# Mutations in a minibinder designed against PhoP

The target is the alkaline phosphatase synthesis transcriptional regulatory protein PhoP.

Target sequence: MSRVATMLIVEDEPETASLLETYFRAQGYQVLTAASGEEALSMAQAHPVDLIVLDIRLPDIDGFEVFRQLRAHRRTREVPVIFLTEKRERESRLTGLEMGAHDYIPKPFSLQELRARVQNILRRSRAEPAIDGLTGLPGRPLILESLREQLEQSDWGALLIGLEGLEAFGERYGFVARDDAIRAVGLLLTGINHENGDAFFLGHIGEGWFILIGSRHQVNAVAPQAIARLKSALPYFYPLQDVEGKPPDLPALRIATARVQGTEGPFPDPEAVIRRLLERREALPR

Starting binder sequence: MRRRYDFSFSGEFFDLDDIIKFIIKFVREYFKDRNGGRDFNEEELAEALSRFSRDDERELKLEFLDEFGDSSPLFLDSFLFFLRLFIRRFR

Folding the sequences together gives this model.
């Protein structure tokens, strides 16, 4: 579950503050406002804040002084700041950059420009991790890097394998049980890779979908092995009473797979390979 | 170092049936040791596991690490994870 991002907007002009507040709340942000530098410092210490939009001109203290004090406190030292600057303030821009500000926007500005800067800054702090935290396997960035290396040749294949029905399974048994099923698949596939001399790149794309990348021959050979091992494991993901009692509303987990071979190229980029795999997913019989 | 349990896992974690067999063997020995050397039958084992608290599970896992903690990281991580999954099935 991702948290709603909280913005602190520091702007002494009430109409501007109200416009920004309304706009960013409509975009799904939690928005705090401060009309002075002292209020901004108080709010930032009292509430967890993910990003601050900070006007340099404030009625009590200069926005650069607010920034300096934010960086002096451990709680706020790392919070990204976007300065709202006056036109042609070369020295103010340089000072902000030297103090570690993430960005600046000269006035007058468009709401679209500010939104884009906010989104970019927050996206960078939320960038997809290279290692998937749930499974410990390579995540999407490393999967794409591995595929990119393969696109220069045609003797490769990719197997997508995973579970269909995880949404219903999680609704019945809870989010922990759903995540455990995904972790179990990851561990079993790791074992299969080890049995095959660690010949495959194995990654978790997300939501229980895994990819094995290797030579065409090796991918074709491992597919039935992986399917059989995962299929035999499925009953162990359920409470014993549900396996034996077989209630009529039991959510069914099903193995689903897809394959792509390098000979189907050219692929314009690694994302095209993943898109093709996802489009080809086919659930196997129960 | 002398192992308390007179068995070991001879395979890799390639087949969940093999992992479960090893888990069952370990769990039976754990209860046998705490029952004066008397083995638990399947019904007694299931009953004991159905009443396992979070503290009981933690102690079982610590016992595993005491006995098998020198094993490979993959084996340790896999066993502890599948052991939790196994215990949960009795709920």
């Amino acid at each position: 579950m991702s948290r709603v991002a909280t913005m602190l907007i520091v702007e002494d002009e009430p109409e501007t503050a109200s416009l920004l507040e309304t706009y960013f709340r409509a975009q799904g942000y939690q928005v705090l406002t401060a009309a002075s530098g002292e209020e901004a410092l108080s709010m930032a210490q009292a509430h967890p804040v993910d990003l601050i939009v900070l006007d340099i001109r404030l009625p009590d203290i200069d926005g650069f002084e607010v920034f300096r004090q934010l960086r002096a406190h451990r709680r706020t030292r790392e919070v990204p700041v976007i300065f709202l600057t006056e036109k042609r303030e070369r020295e103010s821009r340089l000072t902000g950059l030297e103090m570690g500000a993430h960005d600046y926007i000269p006035k007058p500005f468009s709401l679209q420009e500010l939104r884009a800067r906010v989104q970019n800054i927050l996206r960078r702090s939320r960038a997809e991790p290279a290692i998937d935290g749930l499974t410990g396997l390579p995540g999407r960035p490393l999967i794409l890097e591995s595929l990119r290396e393969q696109l220069e040749q045609s003797d490769w294949g990719a197997l997508l394998i995973g579970l269909e029905g995880l949404e219903a399974f999680g609704e019945r048994y809870g989010f922990v049980a759903r995540d455990d099923a995904i972790r179990a698949v990851g561990l079993l596939l790791t074992g299969i890779n080890h049995e095959n001399g660690d010949a495959f790149f194995l990654g978790h794309i997300g939501e229980g979908w895994f990819i094995l990348i290797g030579s065409r021959h090796q991918v074709n050979a491992v597919a039935p092995q992986a399917i059989a091992r995962l299929k035999s494991a499925l009953p162990y993901f359920y409470p014993l009473q549900d396996v034996e009692g077989k209630p009529p509303d039991l959510p069914a987990l099903r193995i689903a797979t897809a394959r792509v071979q390098g000979t189907e190229g050219p692929f314009p980029d690694p994302e095209a390979v993943i898109r093709r795999l996802l489009e080809r997913r086919e659930a196997l019989p129960r | 170092m002398r192992r308390r349990y007179d068995f070991s896992f001879s395979g890799e974690f390639f087949d969940l049936d093999d992992i479960i067999k090893f888990i069952i063997k370990f769990v039976r020995e754990y209860f046998k040791d705490r029952n004066g050397g008397r083995d638990f039958n399947e019904e007694e084992l299931a009953e004991a596991l159905s009443r396992f608290s979070r503290d009981d599970e933690r102690e079982l896992k610590l016992e595993f690490l005491d006995e098998f903690g020198d094993s490979s990281p993959l084996f340790l991580d896999s066993f502890l994870f599948f052991l939790r999954l196994f215990i949960r099935r009795f709920r």

All structures and binding outcomes here are computed predictions, not measurements.

## R89→L

If R89→L is made, the binder is predicted to bind far worse, so the starting design remains the incumbent. In binder helix 4, R89 hydrogen-bonds to the backbone of target P235, Y238 and L240 and lies against Y236 and L240. The leucine variant has no reliable docked position, plausibly because its shorter side chain cannot donate hydrogen bonds.

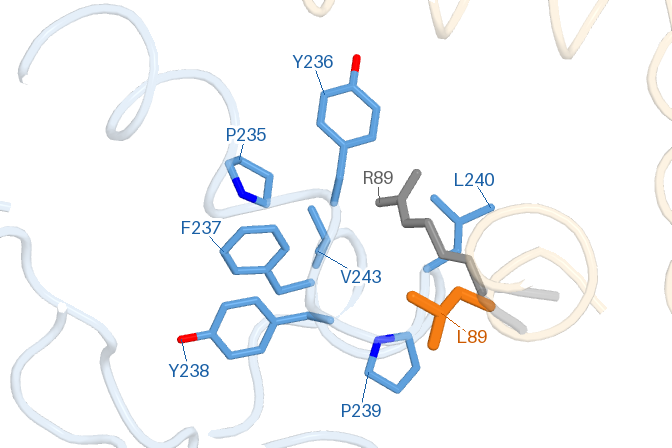
R89→L is overlaid on the earlier pose near target P235, Y236, Y238 and L240, with the old side chain gray, the new one orange and target residues blue. Only one of the repeated predictions is pictured each time, with dashes for its possible hydrogen bonds; only those that persist from model to model count as bonds in the text.

## S78→F

S78→F is a predicted winner for binding and is carried forward. Serine in binder helix 4 only grazes target L187, whereas phenylalanine rests on both L187 and L188, probably burying more of this hydrophobic patch. Binder R58 also gains a hydrogen bond to target T95.

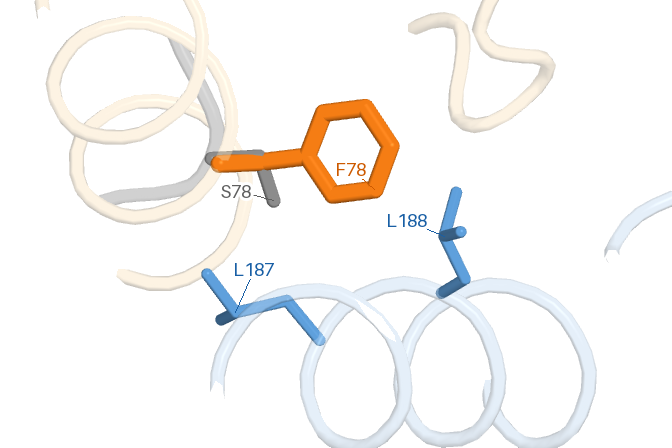
S78→F is shown beside target L187 and L188, with the old binder overlaid on the new pose.

## R58→I and L62→K

With R58→I and L62→K in place, the binder roughly matches the incumbent in predicted binding, and the pair is not kept. In binder helix 3, R58 engages target L94, T95 and E98, while L62 touches target R90, E91 and L94. Neither replacement holds a contact, the pose shifts, and binder F13 reaches target E195. The lack of a penalty suggests that these helix 3 contacts are replaceable.

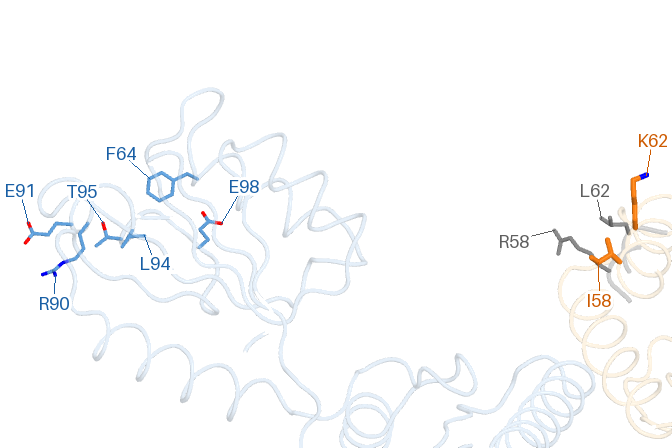
R58→I and L62→K are shown with target R90, E91, L94, T95 and E98.

## E59→R and R91→Q

Predicted binding under E59→R and R91→Q is improved, and this variant becomes the incumbent. Binder position 59 loses its salt bridge to target R90, position 91 has no stable contact before or after, and binder L80 gains contact with target L94. These changes do not clearly explain the gain, and neither mutation can be credited alone.

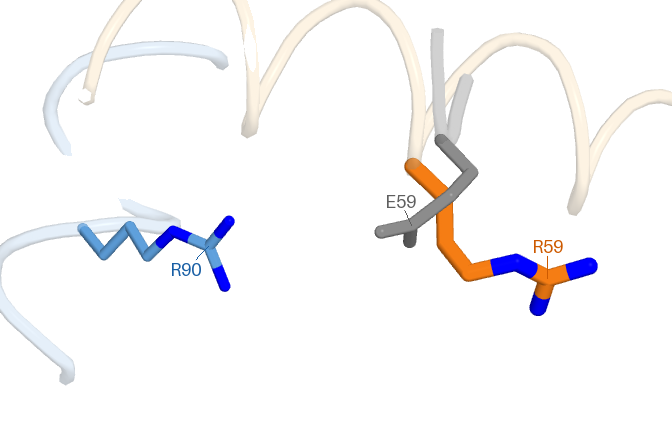
E59→R is shown with target R90.

## K61→R, D66→K, L74→N and F81→W

The variant with K61→R, D66→K, L74→N and F81→W is predicted to bind far less strongly than the incumbent and is dropped. Beforehand, binder K61 and D66 form salt bridges with target E98 and R90, binder L74 meets target T190 and H194, and binder F81 covers target D180, R183, A184 and L187. Afterward, no dependable complex emerges. Charge reversal, lost hydrophobic surface and a bulkier ring could each contribute.

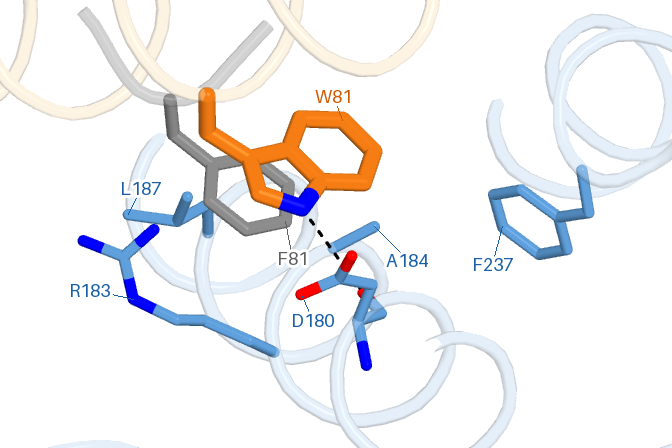
F81→W is shown with target D180, R183, A184, L187 and F237.

## F13→S, L16→F, R58→I and K61→Q

The mutant with F13→S, L16→F, R58→I and K61→Q looks like an improvement in predicted binding, and all four mutations are carried forward. In binder helix 1, F16 keeps leucine's contacts with target A233 and Y236 and adds L188 and S232, suggesting that the ring fills this site more completely. Binder S13 gives up contact with target E195, which binder F14 takes over.

The pose also shifts. Binder helix 3 leaves target R90, L94 and E98, bringing I58 against target E15 and L19 and Q61 just within reach of L19. Either the added packing or this relocation could underlie the gain.

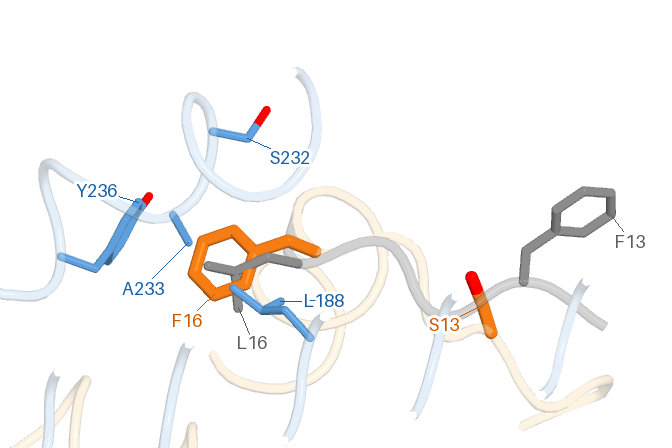
L16→F and F13→S are shown with target L188, S232, A233 and Y236, with the old binder overlaid on the new pose.

## L62→F

If L62→F is made, the binder is expected to bind about equally well, and leucine stays. Binder L62 now sits against target E15, S18 and L19, while phenylalanine only skims S18, L19 and T22. Close packing at this helix 3 position appears to matter little.

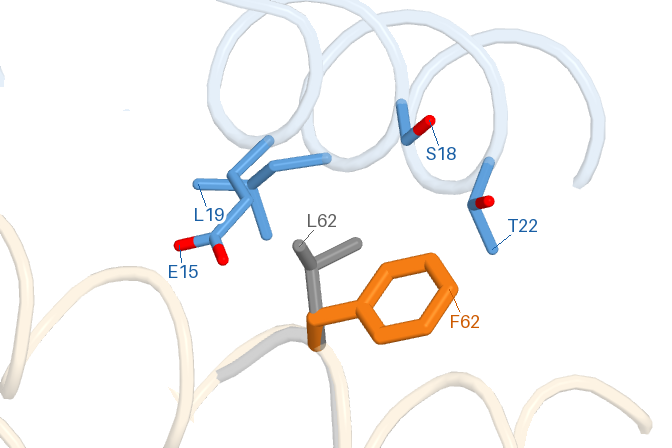
L62→F is shown with target E15, S18, L19 and T22.

## F81→G

F81→G is a predicted loser for binding by a wide margin and is rejected. The binder's ring spans target D180, R183, A184 and L187, whereas glycine retains only a faint contact with L187. Removing the side chain probably leaves a gap in the interface, and glycine may also destabilize helix 4. A new salt bridge from binder D15 to target R229 does not compensate.

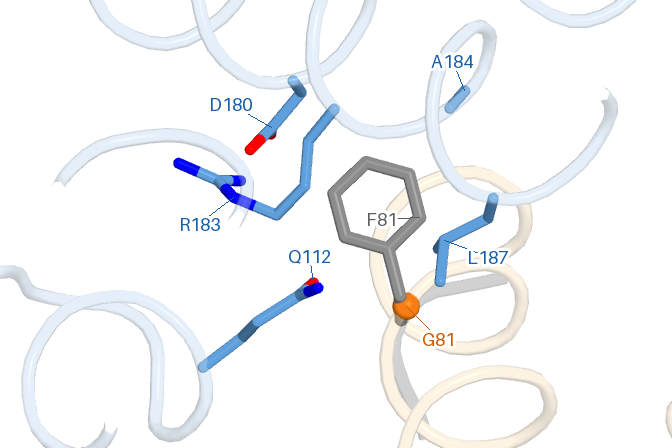
F81→G is shown with target D180, R183, A184 and L187.

## L85→M

With L85→M in place, the binder approximately matches the incumbent in modelled binding, so L85 is retained. This helix 4 leucine contacts target Y236 and F237; methionine keeps F237 and trades Y236 for A184. A flexible hydrophobic side chain of similar size seems to serve just as well.

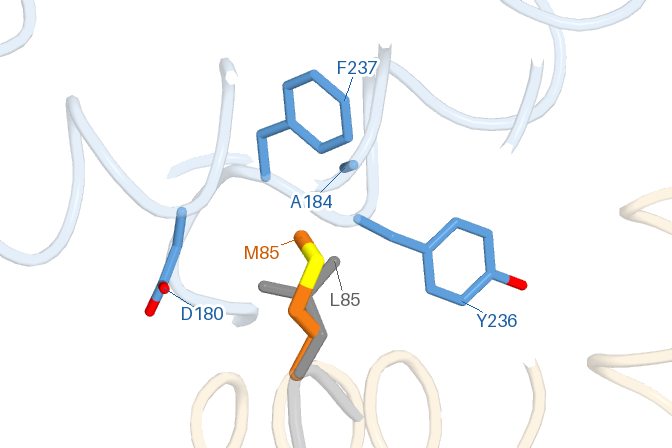
L85→M is shown with target A184, Y236 and F237.

## L62→K and F81→H

Predicted binding under L62→K and F81→H is essentially preserved, and the incumbent stands. Binder K62 keeps only target S18 among leucine's partners. Binder H81 retains the contacts with target D180, R183, A184 and L187 and adds a hydrogen bond to the D180 backbone, while binder R89 loses its bond to target Y238. In this pairing, the smaller ring appears to cover much the same surface as phenylalanine.

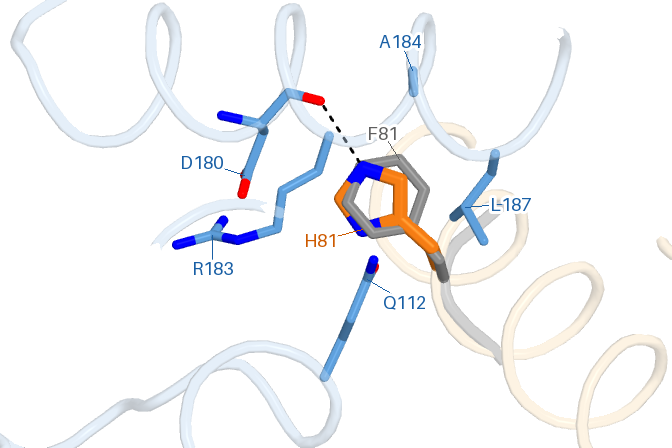
F81→H is shown with target D180, R183, A184 and L187.

## F78→M and L85→M

The variant with F78→M and L85→M is predicted to bind about as strongly as the incumbent and is not adopted. Binder M78 lies on target L187 and L188 as phenylalanine does, and binder M85 keeps target F237 but loses Y236. Position 78 therefore seems to need hydrophobic reach more than aromaticity.

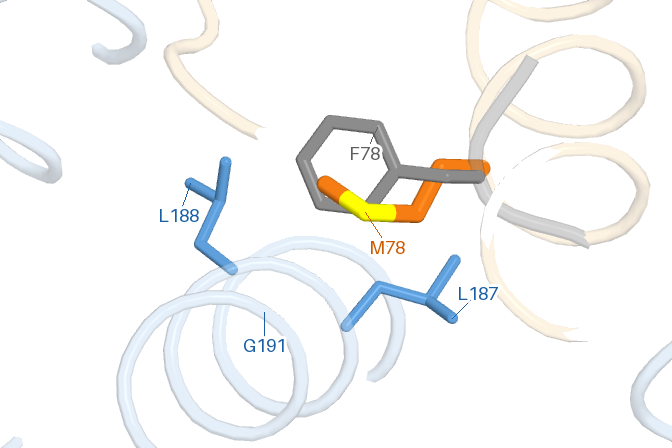
F78→M is shown with target L187, L188 and G191.

## L74→R

The L74→R mutant looks like a step backward in predicted binding and is set aside. Leucine in binder helix 4 rests against target T190 and H194. Arginine loses T190, hydrogen-bonds to H194 and forms a salt bridge with target D198 as the pose shifts. The new polar contacts may not repay the lost packing and the cost of stripping water from a charge.

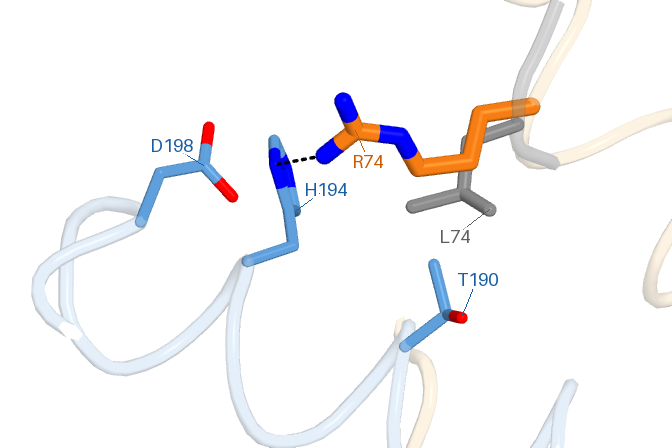
L74→R is shown with target T190, H194 and D198.

## N35→H and F81→H

If N35→H and F81→H are made, the binder is predicted to bind worse, and neither is kept. Binder loop position 35 has no lasting target contact with either side chain. H81 again preserves the ring's packing and bonds to the target D180 backbone, while binder R89 again loses its bond to target Y238. The contacts do not explain why this pair fares worse than F81→H with L62→K.

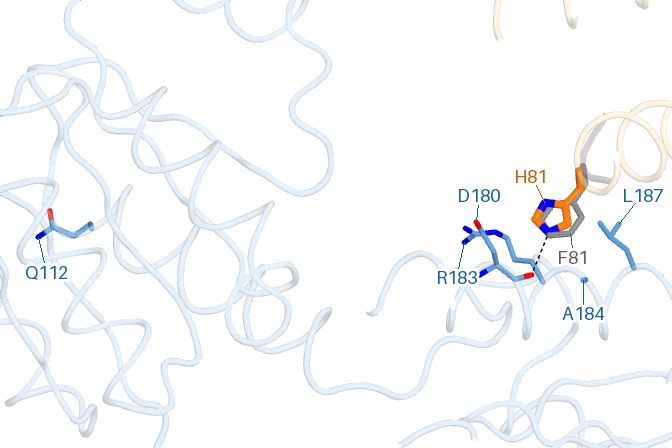
F81→H is shown among target Q112, D180, R183, A184 and L187.

## F16→M, I58→Y, F82→W and R89→E

Predicted binding under F16→M, I58→Y, F82→W and R89→E is severely impaired, leaving the incumbent unchanged. Binder M16 loses target S232, position 58 moves from target E15 and L19 to P108 and F109, and W82 trades target L188 for Y236 and F237. Binder E89 loses arginine's hydrogen bonds and only brushes target Y238 and L240. A carboxylate cannot donate hydrogen bonds to backbone carbonyls, so R89→E is a plausible cause, consistent with R89→L, although it is not isolated here.

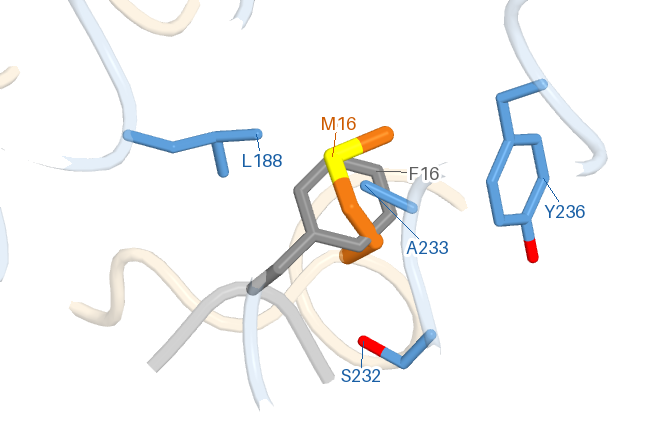
F16→M is shown with target L188, S232, A233 and Y236.

## I20→R, Q61→M, R84→H and R89→V

The combination of I20→R, Q61→M, R84→H and R89→V is a heavy loser in predicted binding and is discarded. In the incumbent, I20 contacts target Y236, Q61 grazes target L19, R84 pairs with target D180, and R89 bonds to the target backbone. The variant cannot be placed reliably. Losing R89 might be sufficient, though adding a charge at position 20 and removing one at 84 may also hurt.

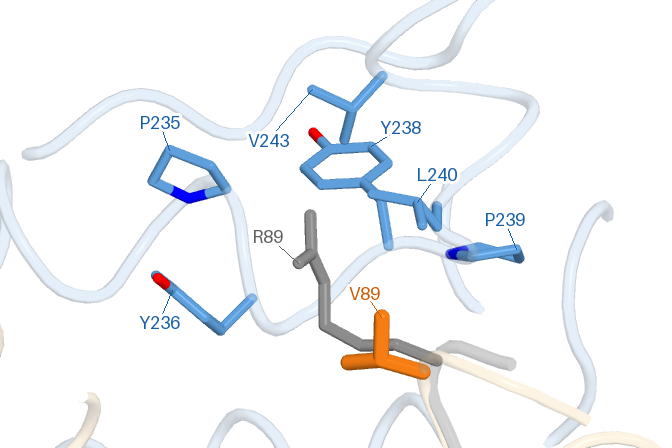
R89→V is overlaid on the earlier pose near target P235, Y236, Y238 and L240.

## The final design and what PhoP favors

The best design carries F13→S, L16→F, R58→I, E59→R, K61→Q, S78→F and R91→Q. It is predicted to bind far better than the start, with a confidently modelled interface.

Final sequence: MRRRYDFSFSGESFDFDDIIKFIIKFVREYFKDRNGGRDFNEEELAEALSRFSRDDEIRLQLEFLDEFGDSSPLFLDFFLFFLRLFIRRFQ

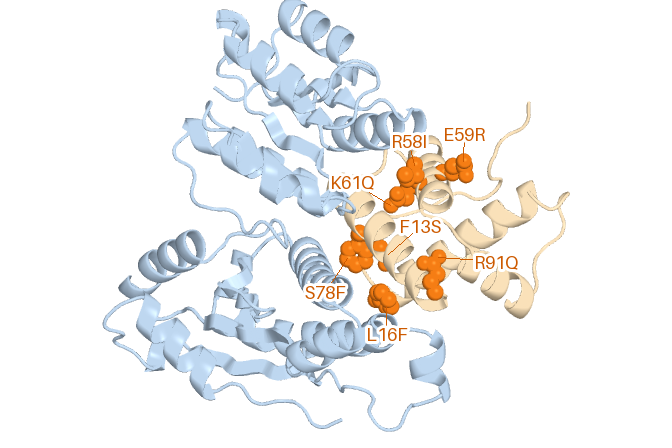
The final complex is shown with the target pale blue, the binder pale orange and side chains that differ from the start as orange spheres.

The predictions favor a hydrophobic face on binder helix 4: phenylalanine or methionine at 78 against target L187 and L188, phenylalanine at 81 over target D180 to L187, and leucine or methionine at 85 against target F237. They favor arginine at 89, bonding to the target backbone at P235 and Y238. The best design also pairs R84 and R88 with target D180 and places F16 and I20 against target Y236, although no variant isolates these contributions. Helix 3 appears more tolerant, particularly at 62.

The predictions argue against replacing binder R89, removing the side chain at 81 or exchanging L74 for arginine, and they make histidine at 81 an uncertain substitute.